# Redesigning a nanobody against ribonuclease VapC

The target, ribonuclease VapC: MILADTSIWIDYLAREDHALRTLLQQDKILVHPLLIGELAMGNLRNRANILGFLHELPFAAFVLNAEVLELLETHLLFGRGIGYIDAHLLASVRATAGASLWTRDRRLHDIATELGVAYTG

The starting nanobody, numbered sequentially like the target: EVQLVESGGGVVQPGGSLRLSCVASRIISGAHIMAWYRQTPGNQRDWLATIVVEVENFYADSVKGRFTVSRDNAKNTVYLQMNSLRPEDTALYYCRDQQTQYWGQGTLVTVSS

The two are predicted to dock like this:
């Protein structure tokens, strides 16, 4: 199962990348509440349909904020150019068996690789 | 495994209100993301609302402003408060654990004059 970040979803919604569509058709894509919230802040075409579609996908395990902050301290992830939502996505992927994180952000990808959860396909 | 049991359905007049409950059979410490759906005969289940611990709730446009989702962790219960009910709200209502994808059995809501 693959958790795709906002950068991947934006490209898909703009119809510039079909790789996500293939994985969606194979039932391999997870979502996350903070990812959905971040996408919802954008100017979505077909907003009702897209949000409904996202909520029909399987969700990665949700990690409480205190545990995400513990991850940052334990793995020294602070100051590496990733955001708060990125930290939540990393924590959730680590908590979800067999999951990987897919991103176009090089800094987030490098951290995901260090944690052994980067999607490379 | 988690068993989910919906209740509180019934017959109500247009404009009326109902509160649905979804009770988990045991403490849902990992059930941080719960959702409500509804289904009419011959159709797929429609997403209505998602409640997430520590995050703002999400609502489908069709129910925003009329339905409110809430939870009582001490009772392992999630609620759907339905106000200003309309005949088109007639359906089987389901709760779902979004992480495990387990469904409840459903509770019937009928809105008729």

All structures and binding effects here came from computational prediction, not from laboratory measurement.

## 1. Q98Y/Q99V

In the binder's CDR3, Q98 hydrogen-bonded to the backbone of target H55 and F59, while Q99 rested against target A61. The predicted binding call for Q98Y/Q99V was a large loss. The candidate could not be placed reliably, possibly because a bulky ring and a branched side chain disturbed this close backbone pairing.

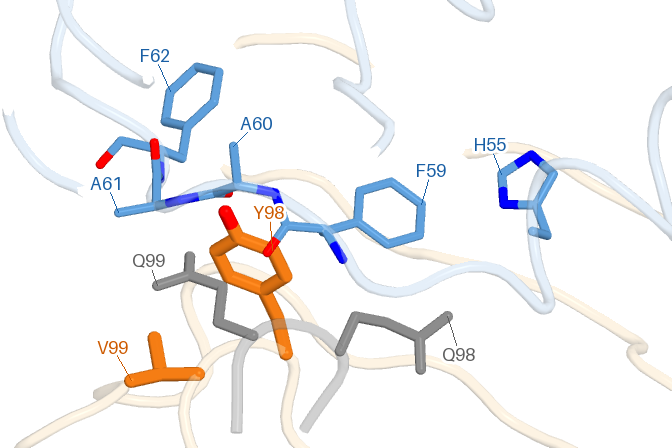
Q98Y/Q99V overlaid on the earlier pose near target H55, F59 and A61, with old side chains gray, new ones orange and target residues blue. Each close-up shows one of several predicted models, with close polar atoms joined by dashes; a bond that most other predictions lack is treated as absent in the text.

## 2. T50Q/E54I/Q98V

In CDR2, T50 hydrogen-bonded to target H55, and E54 lay against target L64 while bonding to the N65 backbone. Q98 held the target backbone as before. This variant was predicted to bind far more weakly than the best design so far. No dependable pose emerged, and any of these changes to hydrogen-bonding residues could have been responsible.

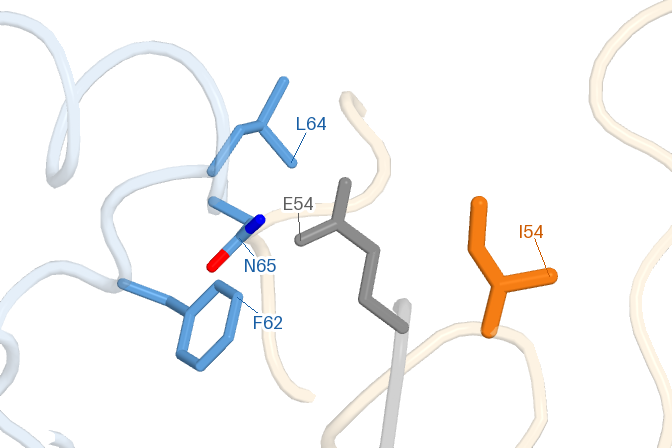
E54I overlaid on the earlier pose beside target F62, L64 and N65.

## 3. V53I/Q101Y

V53 in CDR2 touched target F62 and L64, and Q101 in CDR3 touched target P58. The modelled effect of V53I/Q101Y on binding was detrimental. I53 kept the same partners, while Y101 added contact with target L57 and a hydrogen bond to the target's E56 backbone. These contacts did not explain the loss.

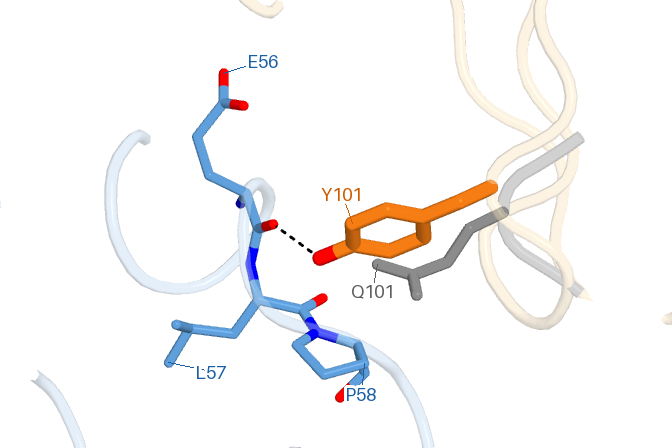
Q101Y beside target E56, L57 and P58.

## 4. E54L/F58Y

E54 bonded to the target's N65 backbone, and the CDR2 residue F58 covered target P33, I36, G37 and H55. After E54L/F58Y, the binder was expected to hold on far more loosely than the best design so far. Its placement was uncertain. Leucine removed a polar group, and tyrosine's hydroxyl may have suited the largely nonpolar patch poorly.

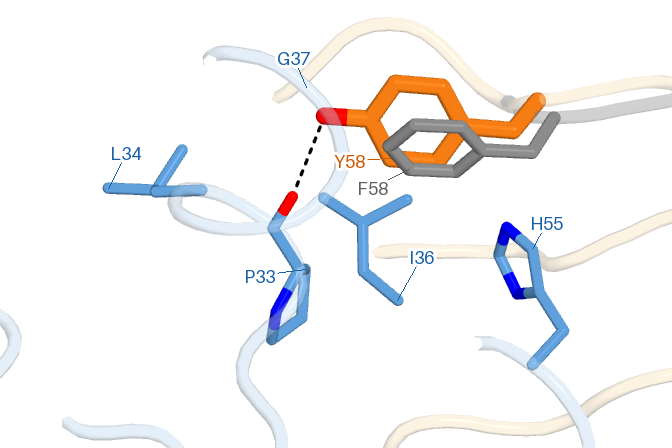
F58Y among target P33, I36, G37 and H55.

## 5. A31G/I33V/E56P

In CDR1, I33 sat against target P33, F59 and F62. Neither A31 nor the CDR2 residue E56 had a steady partner. The computed call for A31G/I33V/E56P was a gain, making this the best design so far.

V33 kept target P33 and F59, G31 grazed target F62, and P56 made no lasting contact. Binder H32 lost its contacts with target F62 and L64, but E54 gained a hydrogen bond to the target's N65 side chain. The loops may have settled more favorably, though no single replacement could be credited.

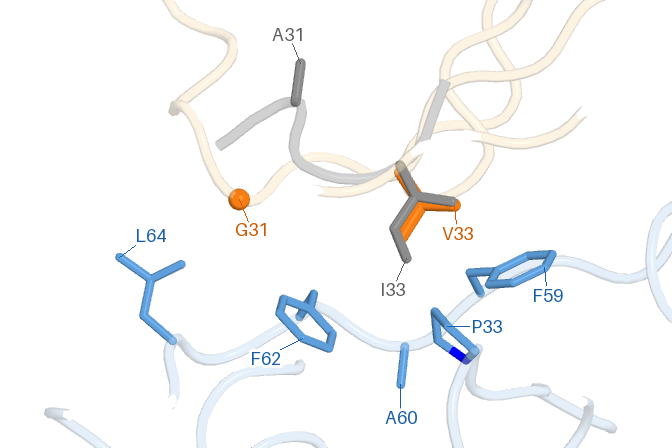
I33V and A31G near target P33, F59, F62 and L64.

## 6. V52R/F58M/R96S

V52 in CDR2 nestled against target P33 and F62, F58 covered the patch around target I36, and R96 in CDR3 bonded to the target's E56 backbone. This candidate was modelled as a much weaker binder than the best design so far and had no trustworthy pose. Putting a long, charged arginine against nonpolar rings was one plausible cause.

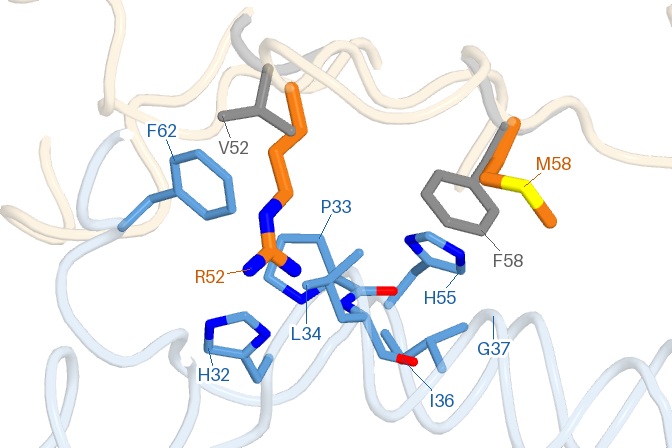
V52R/F58M overlaid on the earlier pose near target P33, I36, H55 and F62.

## 7. V33P/E54Y

V33 touched target P33 and F59, while E54 bonded to both the backbone and side chain of target N65. The predicted effect of V33P/E54Y was strongly detrimental.

The new proline kept valine's partners. Y54 reached target F62 and H88 but lost the N65 side-chain bond, and binder V55 lost contact with target P33, L34 and F62. The extra aromatic contact apparently could not offset these losses, or possible strain from the proline.

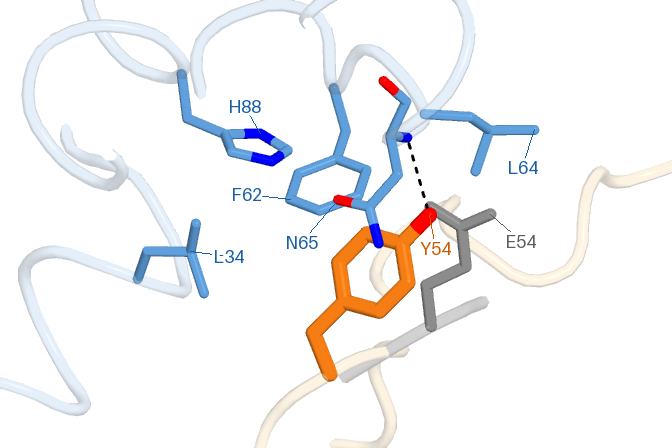
E54Y among target F62, L64, N65 and H88.

## 8. I28L/F58L

I28 in CDR1 had no steady partner, whereas F58 spanned target P33, I36, G37 and H55. After I28L/F58L, the binder was expected to hold on about as tightly as the best design so far, and neither replacement was kept.

L58 only brushed target I36, A40 and H55. In the framework, W47 reached target L51 and D61 formed a salt bridge with target R47, although binder K64 brought a like charge nearby. E54 lost its bond to the target's N65 side chain. Gains and losses may have cancelled.

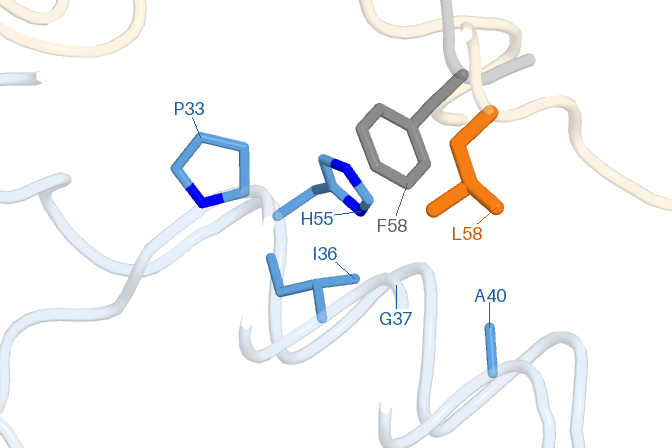
F58L near target I36, G37, A40 and H55.

## 9. V33T/R96Y

V33 lay against target P33 and F59, and R96 bonded to the target's E56 backbone. The predicted call for V33T/R96Y was a large loss, with no reliable binding geometry. Threonine resembles valine in shape but brings a hydroxyl to a nonpolar site, and tyrosine may have been unable to stand in for arginine.

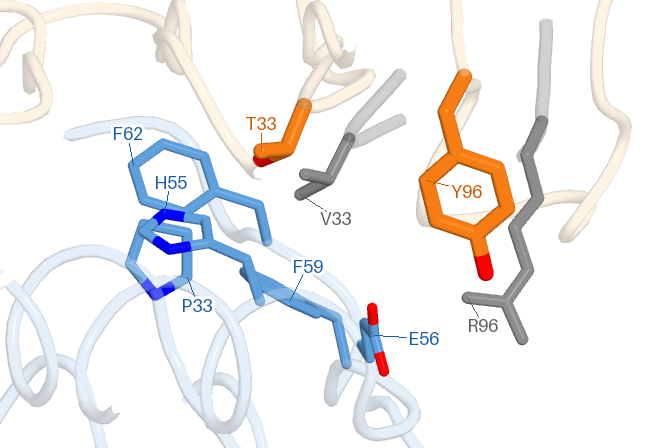
V33T/R96Y near target P33, E56 and F59.

## 10. G31S/E54R/Q99R

G31 grazed target F62, E54 bonded to target N65, and Q99 now lay along target F59, A60 and A61. This variant was computed to bind far more weakly than the best design so far. The model could not settle on a pose. Two long, positive side chains, one reversing the charge at binder position 54, may have fitted poorly.

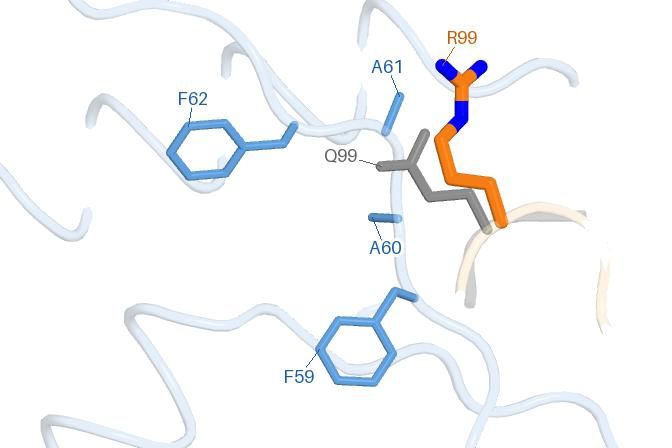
Q99R beside target F59, A60, A61 and F62.

## 11. G31A/F58L

G31 had only faint contact with target F62, and F58 still covered the patch around target I36. The modelled effect of G31A/F58L was favorable, and this became the best design so far.

The restored A31 brushed target F62 and L64. As in candidate 8, L58 made light contacts, W47 reached target L51, and D61 paired with target R47. This time E54 kept its bond to the target's N65 side chain, which may have helped. Since F58L had earlier appeared in a neutral candidate, the credit belonged to the combination.

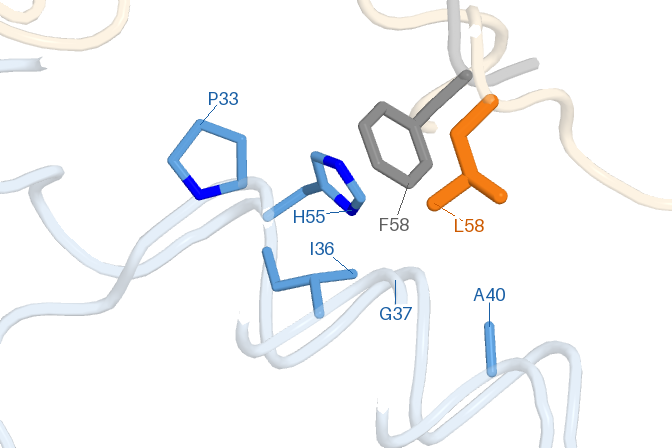
F58L beside target I36, A40 and H55.

## 12. T50Y/L58G

T50 hydrogen-bonded to target H55, and L58 lightly touched target I36, A40 and H55. After T50Y/L58G, the binder was predicted to hold on far more loosely than the best design so far, and its pose was unresolved. Tyrosine may have crowded the histidine, while glycine left no side chain to cover the patch.

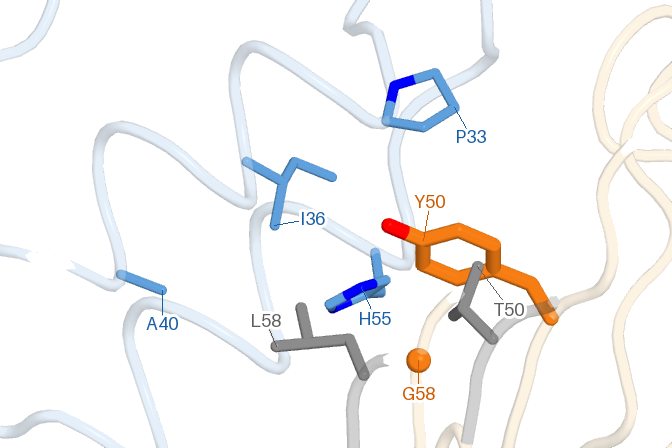
T50Y/L58G near target I36, A40 and H55.

## 13. V33K/R96H

V33 rested on target P33 and F59, while R96 by now only skimmed target H55 and E56. The computed call for V33K/R96H was a large loss. No convincing complex formed in the model. Burying lysine's charge would probably be costly, although R96 might also have mattered more than its light contacts suggested.

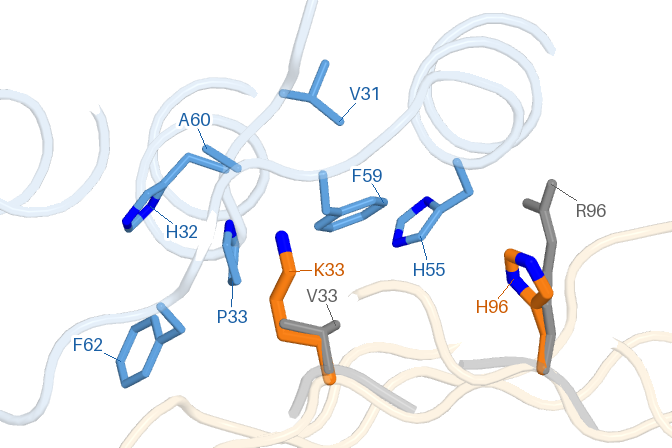
V33K/R96H overlaid on the earlier pose near target P33, H55 and F59.

## 14. V52T/L58M

V52 sat against target P33 and F62, and L58 brushed the patch around target I36. This candidate was predicted to be a weaker binder than the best design so far. T52 kept valine's partners, and M58 pressed against target I36 and H55. The contacts offered no clear explanation, though threonine's hydroxyl may have been unwelcome among nonpolar rings.

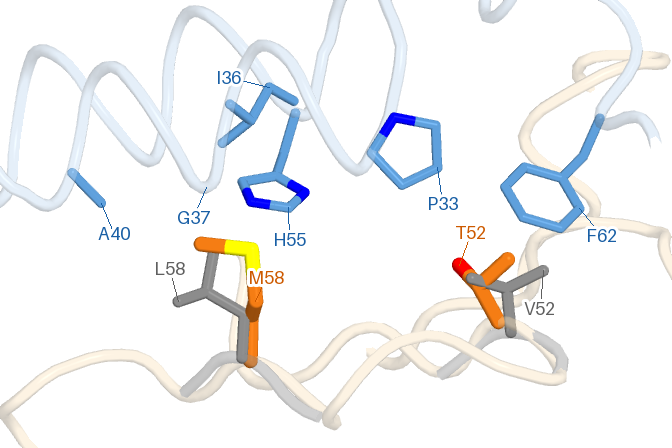
V52T/L58M among target P33, I36, H55 and F62.

## 15. A31D/L58N/R96G

All three old residues made light contacts: A31 with target F62 and L64, L58 around target I36, and R96 with target H55 and E56. The expected effect of A31D/L58N/R96G was strongly detrimental, and the pose was unreliable. Polar groups facing hydrophobic surfaces, or the loss of arginine, could have accounted for it.

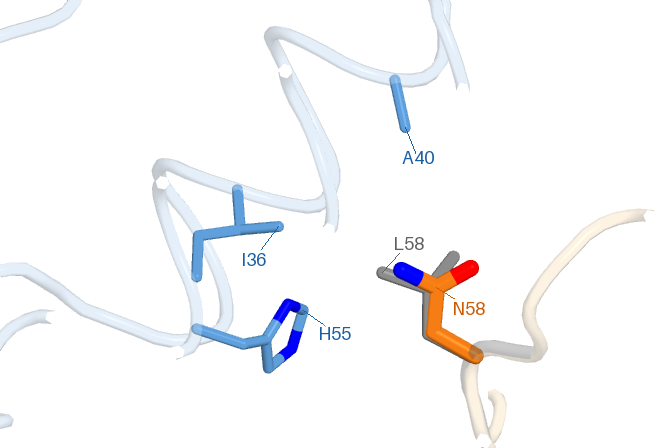
L58N overlaid on the earlier pose beside target I36, A40 and H55.

## 16. V53P/V55G

In CDR2, V53 grazed target F62 and L64, and V55 touched target L34 and F62. After V53P/V55G, the binder was predicted to hold on more tightly than the best design so far, and both replacements were kept.

P53 settled against target F62, while G55 had no steady partner. Binder A31, V33 and L58 made firmer contact with target L64, F62 and I36, respectively. Rigid proline and flexible glycine may together have favored a better-fitting turn.

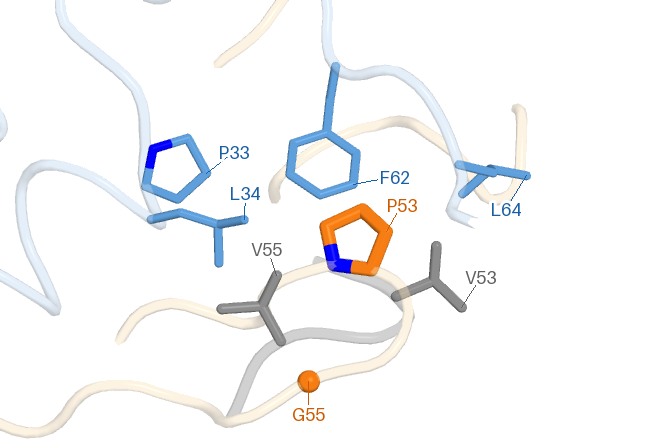
V53P/V55G near target P33, L34, F62 and L64.

## What the predictions favor

Candidate 16 was the best overall, with a confidently modelled interface and far better predicted binding than the start. It carried I33V/V53P/V55G/E56P/F58L.

Its sequence: EVQLVESGGGVVQPGGSLRLSCVASRIISGAHVMAWYRQTPGNQRDWLATIVPEGPNLYADSVKGRFTVSRDNAKNTVYLQMNSLRPEDTALYYCRDQQTQYWGQGTLVTVSS

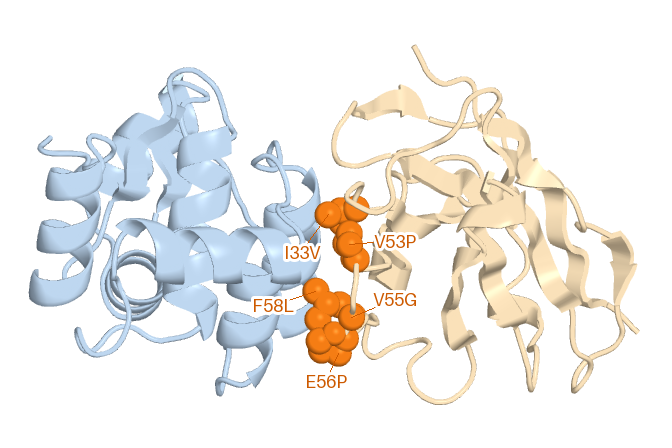
The final complex, with the target pale blue, the binder pale orange and side chains that differ from the start as orange spheres.

Replacements always came in groups, so preferences at single positions remain inferences. The predictions favored compact nonpolar side chains against the target's hydrophobic surface: V33 and V52 at target P33 and F62, P53 at target F62, A31 at target L64, and L58 at target I36 and G37. Proline and glycine together suited CDR2.

Around this core, the predictions favored keeping the polar partners. Y37, W47, T50 and Q98 hydrogen-bonded to target H55, E54 to target N65, and Q99 to the target's A60 backbone, while D61 paired with target R47.

The models argued against polar or charged replacements at binder positions 31, 33 and 52, and against removing the side chain at 58 or making it polar. Every candidate that replaced T50, E54, R96, Q98 or Q99 was predicted to bind far worse, so these are best left intact.